Scientist: The nanobody covers a mostly helical surface of acyl carrier protein from Sphingomonadaceae, where hydrophobic side chains sit among polar and charged ones. Both chains are numbered sequentially, without an antibody scheme.

The target is: MEQSRAAILETIQGIVESVLGVPGVAMTEDTTAQDVDGWDSLTHVQIIVAIEQHYNIRFSFSEVAQLENAGSLIDAVLRHTGG

The starting binder is: EVQLVESGGGLVQPGGSLRLSCAASGRTSSIDVGGWFRQAPGQEREFVALISMSSGVADYSDSAKGRFTISRDNAKNTVYLQMNSLKPEDTGVYFCAALLWGSGGGLYWGQGTQVTVSS

A model of the two together, with the target as the first chain:
């Protein structure tokens, strides 16, 4: 099944809400970790691993290092699922 | 580039204790977060504990709270997991994880150390 950017963003939003224990996190592709309460270095690791498990993928360490916002996270997911 | 080496795993009876160590070598100055995930055969990796190397603030999974303690020694670039009151459900391979910032950064993993809790 083809993954759209909007579908991936919705999935990421749900994972973030679950990891952080908060509802209604409004995200756009420009959203950064700094924009989201509770998204810190510790929860960042948990969020990344949860995304990897959801899509059954493994990000390279350089992909994780290059994450700037939700858009770059979508890009990383697409590199592994679109291929 | 960072290498992570876990140690301290083994066979222990229920109710027992183990202390895991994760020693980092290489370009360790950029390590932001260290911690532990575990995986039993046929299951997904499970979050256990994470610690900020700079602040010492830690986060634990529900299954780890009250039984496990994560700590770090920045001088040795080492993260520890003290595991008490071990249960058969704790059985699995324990992987060290480190999040690095900057050039050459990212999320790095060790090779894992086996923990078996069995009578």
């Amino acid at each position: 099944m083809e993954q759209s950017r909007a579908a991936i963003l919705e999935t990421i939003q749900g994972i973030v809400e679950s990891v952080l224990g908060v509802p209604g996190v409004a995200m756009t592709e420009d959203t950064t970790a700094q924009d989201v309460d509770g998204w810190d270095s510790l929860t960042h690791v948990q969020i990344i691993v949860a995304i990897e498990q959801h899509y059954n993928i493994r990000f390279s360490f350089s992909e994780v290092a290059q994450l700037e916002n939700a858009g770059s996270l979508i890009d990383a997911v697409l590199r592994h699922t679109g291929g | 580039e960072v290498q992570l080496v876990e140690s301290g795993g083994g066979l222990v009876q229920p109710g027992g204790s183990l202390r895991l160590s994760c020693a980092a070598s290489g370009r360790t100055s950029s390590i932001d977060v260290g911690g532990w995930f575990r995986q039993a055969p046929g299951q997904e990796r499970e979050f256990v504990a994470l610690i900020s190397m700079s602040s010492g603030v830690a986060d634990y999974s529900d299954s780890a709270k009250g039984r496990f303690t994560i700590s770090r020694d920045n001088a040795k670039n080492t993260v520890y997991l003290q595991m008490n009151s071990l249960k058969p459900e704790d059985t699995g391979v324990y992987f060290c994880a480190a999040l690095l910032w900057g050039s050459g950064g990212g999320l790095y993993w060790g090779q894992g150390t086996q923990v078996t809790v069995s009578s």

Colleague: Every structure and binding effect we discuss is computed, not measured. The starting binder lays its CDR loops and several framework residues along the target helix bearing L42, V45 and V49, while CDR3 also reaches target F61 and V64.

Scientist: What does V57K do? That CDR2 valine only grazes target L42.

Colleague: The modelled interface improves, and the edit is carried forward. The lysine rests against L42 and forms a salt bridge with target D40, so the gain probably comes from reaching a complementary charge.

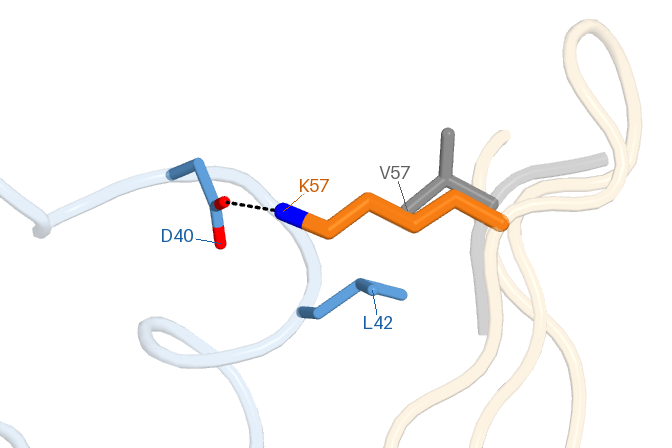
V57K beside target D40 and L42, with the old side chain gray, the new one orange and target residues blue. Throughout, dashed lines are the polar contacts of just the one model drawn; some don't hold up in repeat predictions, and the text doesn't count them.

Scientist: And V33Y/D59E/L107W? Binder V33 in CDR1 contacts target S41 and L42, D59 in CDR2 contacts target L42, and L107 in CDR3 contacts target V45 and V64.

Colleague: That is a large predicted loss, with no reliable placement of the binder. The two rings may crowd the helix, but no edit is isolated.

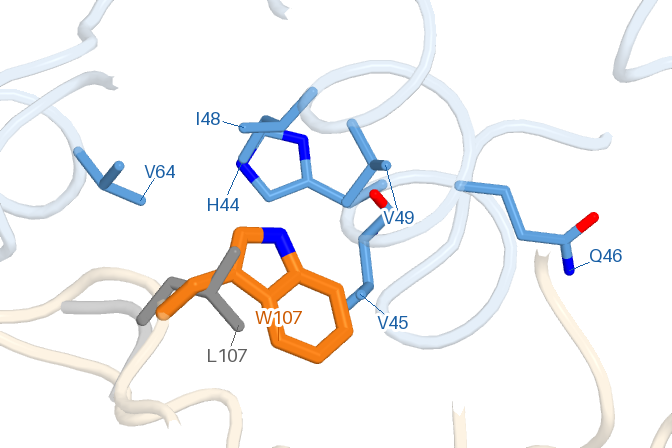
L107W overlaid on the earlier pose, near target V45, I48 and V64.

Scientist: What about D59M/L107F/Y108F? Two positions recur, and binder Y108 in CDR3 lies against target F61.

Colleague: It is far inferior by the score. The model cannot settle on a complex, so there are no contacts to explain why.

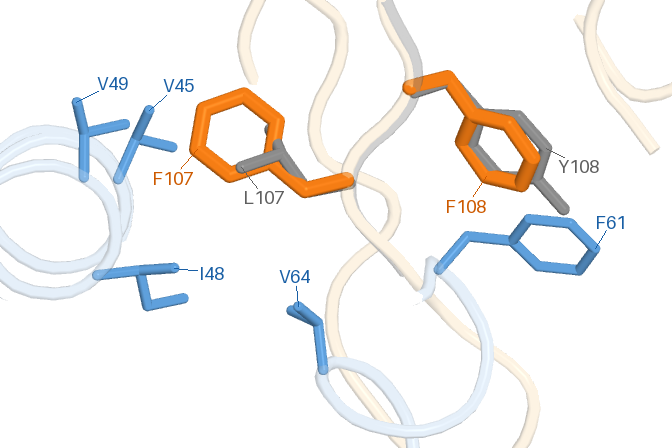
L107F/Y108F overlaid on the earlier pose, near target V45, F61 and V64.

Scientist: Suppose Y108R alone replaces that tyrosine on target F61?

Colleague: The modelled interface deteriorates. Arginine still contacts F61, but in this setting it may match the ring less well than tyrosine does.

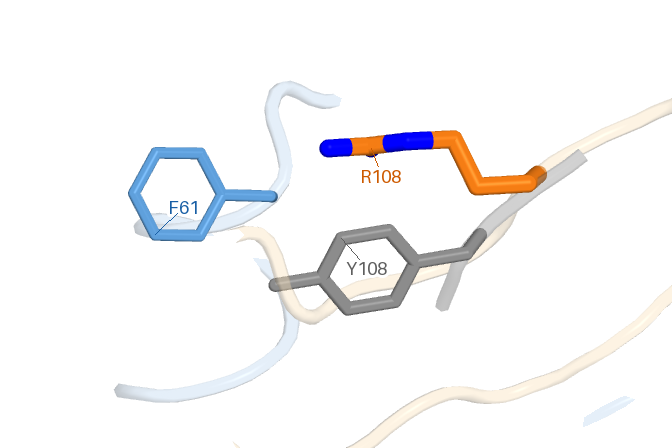
Y108R beside target F61.

Scientist: How about D32Y/L50Y/S52G? Binder D32 in CDR1 brushes target S41. In CDR2, L50 covers target L42, V45 and Q46, and S52 just reaches L42.

Colleague: By the model, it is much less likely to bind, and its pose is uncertain. Tyrosine may be too bulky for the leucine's place, though the other edits could contribute.

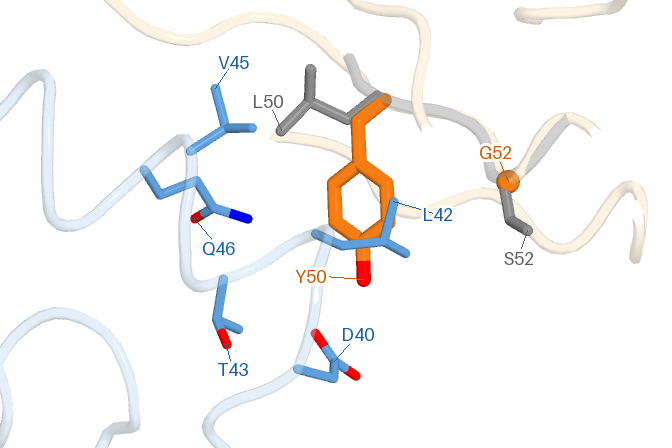
L50Y/S52G overlaid on the earlier pose, near target L42, V45 and Q46.

Scientist: And G105R, at a CDR3 glycine that skims target F61 and A65?

Colleague: It is inferior by the score. Arginine rests on A65, but that contact may not repay the cost of fitting a long side chain into this loop.

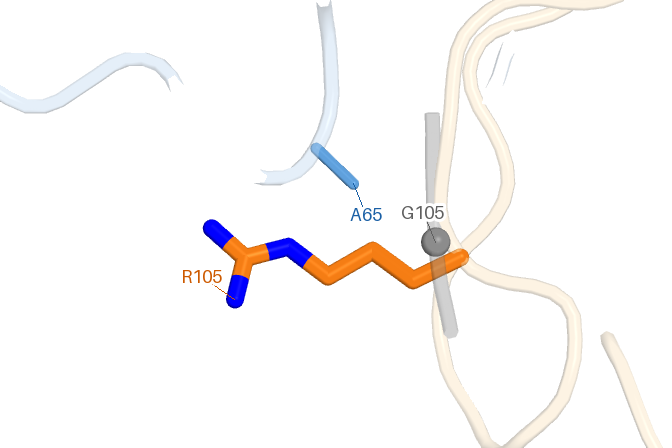
G105R beside target A65.

Scientist: What happens with K57S/L99G/L107I? Binder K57 pairs with target D40, while the CDR3 leucines both touch target V45.

Colleague: The modelled interface deteriorates sharply. Isoleucine adds target I48, but serine loses the salt bridge and glycine hardly reaches V45. Those losses plausibly outweigh the added contact.

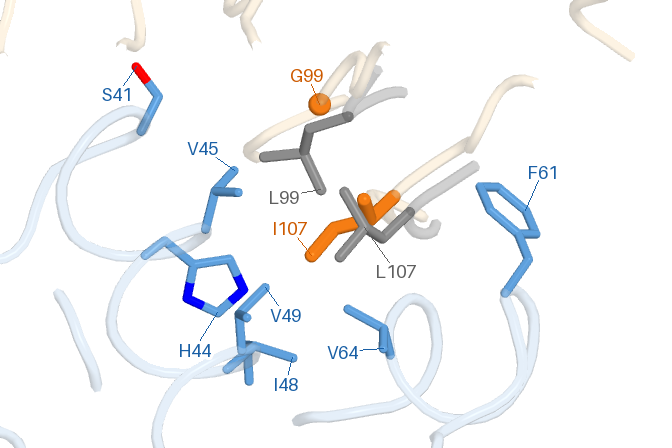
L99G/L107I near target V45, I48 and V64.

Scientist: What does G105W do at the glycine near target F61 and A65?

Colleague: It brings a large predicted loss and no dependable pose. The loop may have no room for a broad, rigid ring.

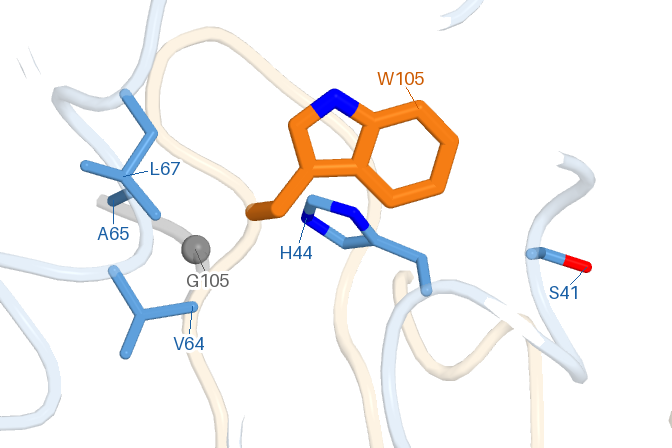
G105W overlaid on the earlier pose, near target H44, V64 and A65.

Scientist: And L107G, at the leucine on target V45 and V64?

Colleague: That variant is far less likely to bind, by the model, which cannot place it reliably. Removing the side chain probably leaves a gap between those valines.

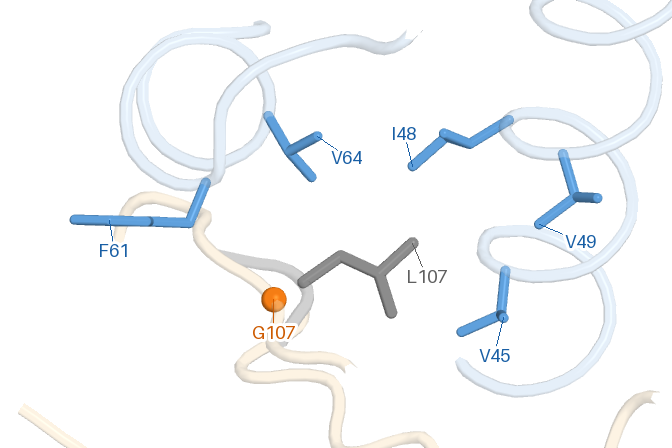
L107G overlaid on the earlier pose, near target V45 and V64.

Scientist: How does D32S/A58I/G105L fare? All three make glancing contacts: D32 with target S41, A58 in CDR2 with target L42, and G105 with target F61 and A65.

Colleague: It is far inferior by the score. Without a trustworthy pose, the cause stays open.

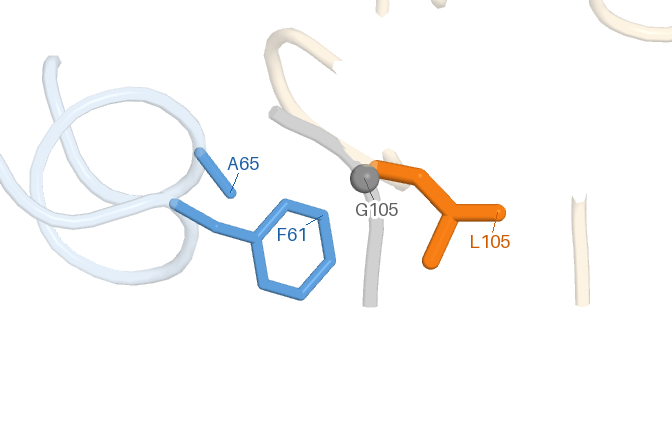
G105L near target F61 and A65.

Scientist: What about L107F alone, replacing the leucine against target V45 and V64?

Colleague: The predicted loss is large, although phenylalanine keeps both contacts and adds target I48 and V49. Since glycine also fares badly, this spot seems to depend on size and shape more than on extra contacts.

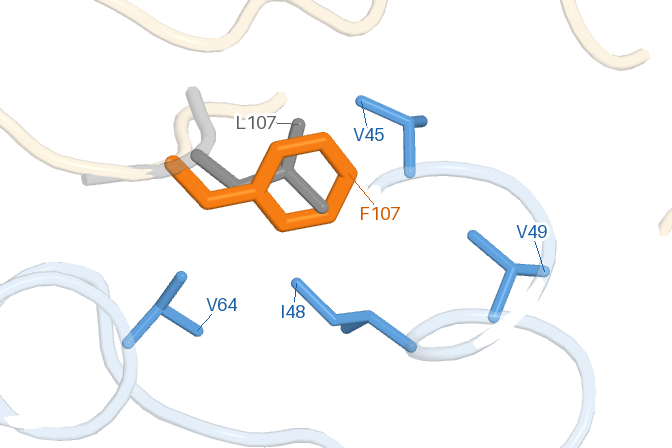
L107F among target V45, I48, V49 and V64.

Scientist: And V33K/L99F/Y108W? Binder V33 meets target S41 and L42, L99 meets target V45, and Y108 meets target F61.

Colleague: The modelled interface deteriorates greatly, leaving no convincing pose. A partly buried charge or the larger rings could be responsible.

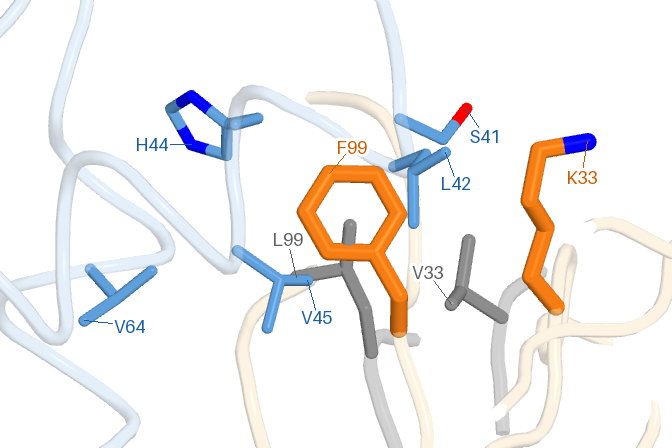
V33K/L99F near target S41, L42 and V45.

Scientist: What comes of D32E/G105R/Y108R? Binder D32 brushes target S41, G105 skims target F61 and A65, and Y108 rests on F61.

Colleague: It is superior by the score and becomes the best design so far. Binder E32 sits against S41, R108 keeps F61, and R105 lightly touches target S41, H44, V64 and A65. Binder L99 also gains target H44, and binder L100 gains F61.

Each arginine alone is a predicted loss, so the edits may cooperate, perhaps by reseating CDR3. D32E never appears alone, so its own effect is unknown.

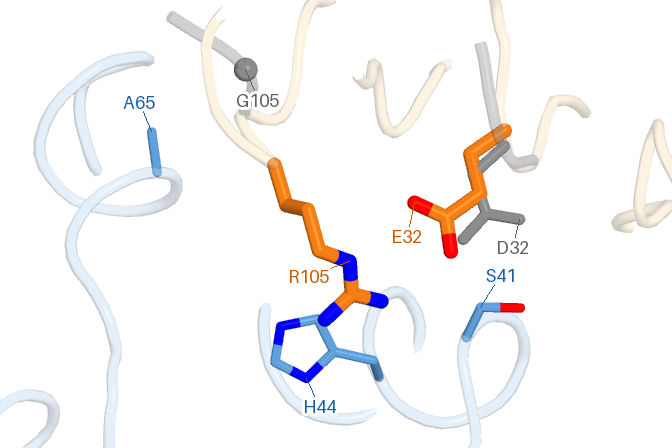
D32E/G105R near target S41, H44 and A65.

Scientist: From there, what about K57N/L107V/R108W? Binder K57 pairs with target D40, L107 touches target V45 and V64, and R108 touches target F61.

Colleague: It is much less likely to bind, by the model, and has no reliable pose. Asparagine cannot keep the salt bridge, and valine may underfill the leucine's space.

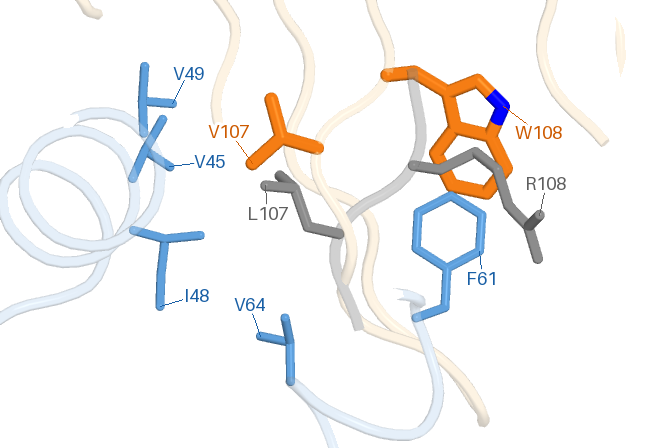
L107V/R108W near target V45, F61 and V64.

Scientist: And S52N/D59L/W101R? Binder S52 grazes target L42, while D59 touches L42 and, in this design, hydrogen-bonds to target Q46. W101 in CDR3 has no consistent target contact.

Colleague: That is a predicted gain, and all three edits are kept. Binder N52 and L59 both lie against L42, while R101 has no steady partner. The hydrogen bond goes, as does binder L50's contact with Q46. Better enclosure of hydrophobic L42 may compensate, though no single edit can take the credit.

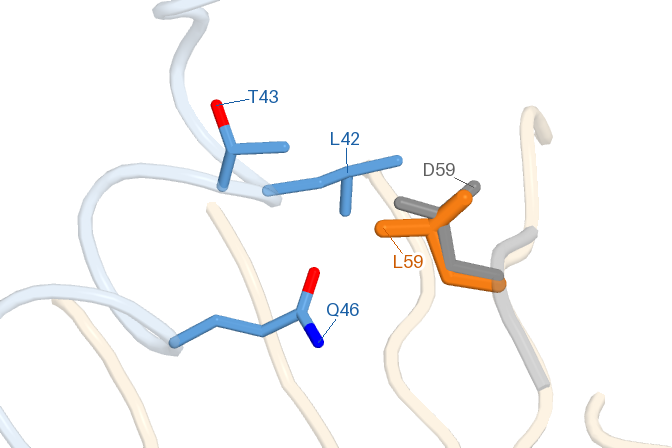
D59L near target L42, T43 and Q46.

Scientist: What does L50I do? That leucine now covers target L42 and V45.

Colleague: It is far inferior by the score to the best design so far. Isoleucine keeps L42 but trades V45 for target Q46. Branching nearer the backbone probably spoils the fit against V45.

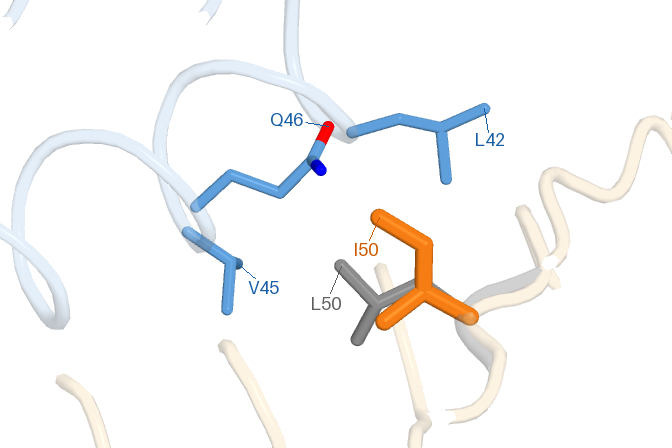
L50I beside target L42, V45 and Q46.

Scientist: How about L99W/S103V/R108A in CDR3? Binder L99 contacts target H44 and V45, S103 brushes target A65, and R108 rests on target F61.

Colleague: The predicted loss is large. Tryptophan adds target V64, and framework E44 gains packing and a hydrogen bond with target Q53. However, binder V103 has no steady contact and A108 scarcely reaches F61. Uncovering F61 or crowding at position 99 may outweigh the additions.

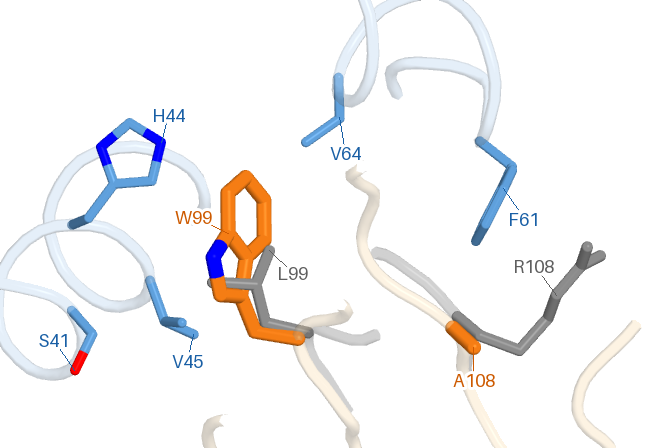
L99W/R108A near target H44, V45, F61 and V64.

Scientist: Which design is best overall?

Colleague: The one carrying D32E/S52N/V57K/D59L/W101R/G105R/Y108R. It is far superior to the start by the score, and its predicted interface is moderately confident.

Its sequence is: EVQLVESGGGLVQPGGSLRLSCAASGRTSSIEVGGWFRQAPGQEREFVALINMSSGKALYSDSAKGRFTISRDNAKNTVYLQMNSLKPEDTGVYFCAALLRGSGRGLRWGQGTQVTVSS

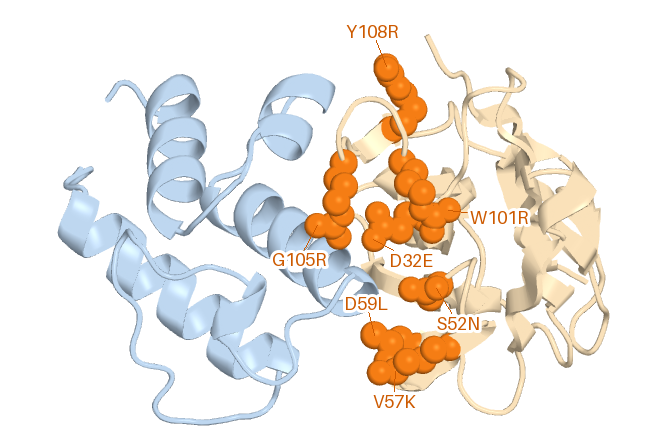
The final complex, with the target pale blue, the binder pale orange and side chains that differ from the start as orange spheres.

Scientist: So what does this target want from a binder?

Colleague: The predictions favor closely fitted hydrophobic cover with a complementary charge beside it. Binder V33, L50, N52 and L59 surround target L42, and binder K57 pairs with target D40. Binder L99 covers target H44 and V45, L107 meets target V64, and L100 and R108 meet target F61. The framework aromatics F37, F47 and W109, never edited, lie along target V45, Q46 and V49.

The model favors lysine at binder position 57 and leucine at 50 and 107, while the arginines at 105 and 108 are favored only together and alongside E32. It disfavors isoleucine at 50, glycine or phenylalanine at 107, and tryptophan at 105. Every variant that introduces an aromatic side chain is a large predicted loss, so fit appears to matter more here than added bulk.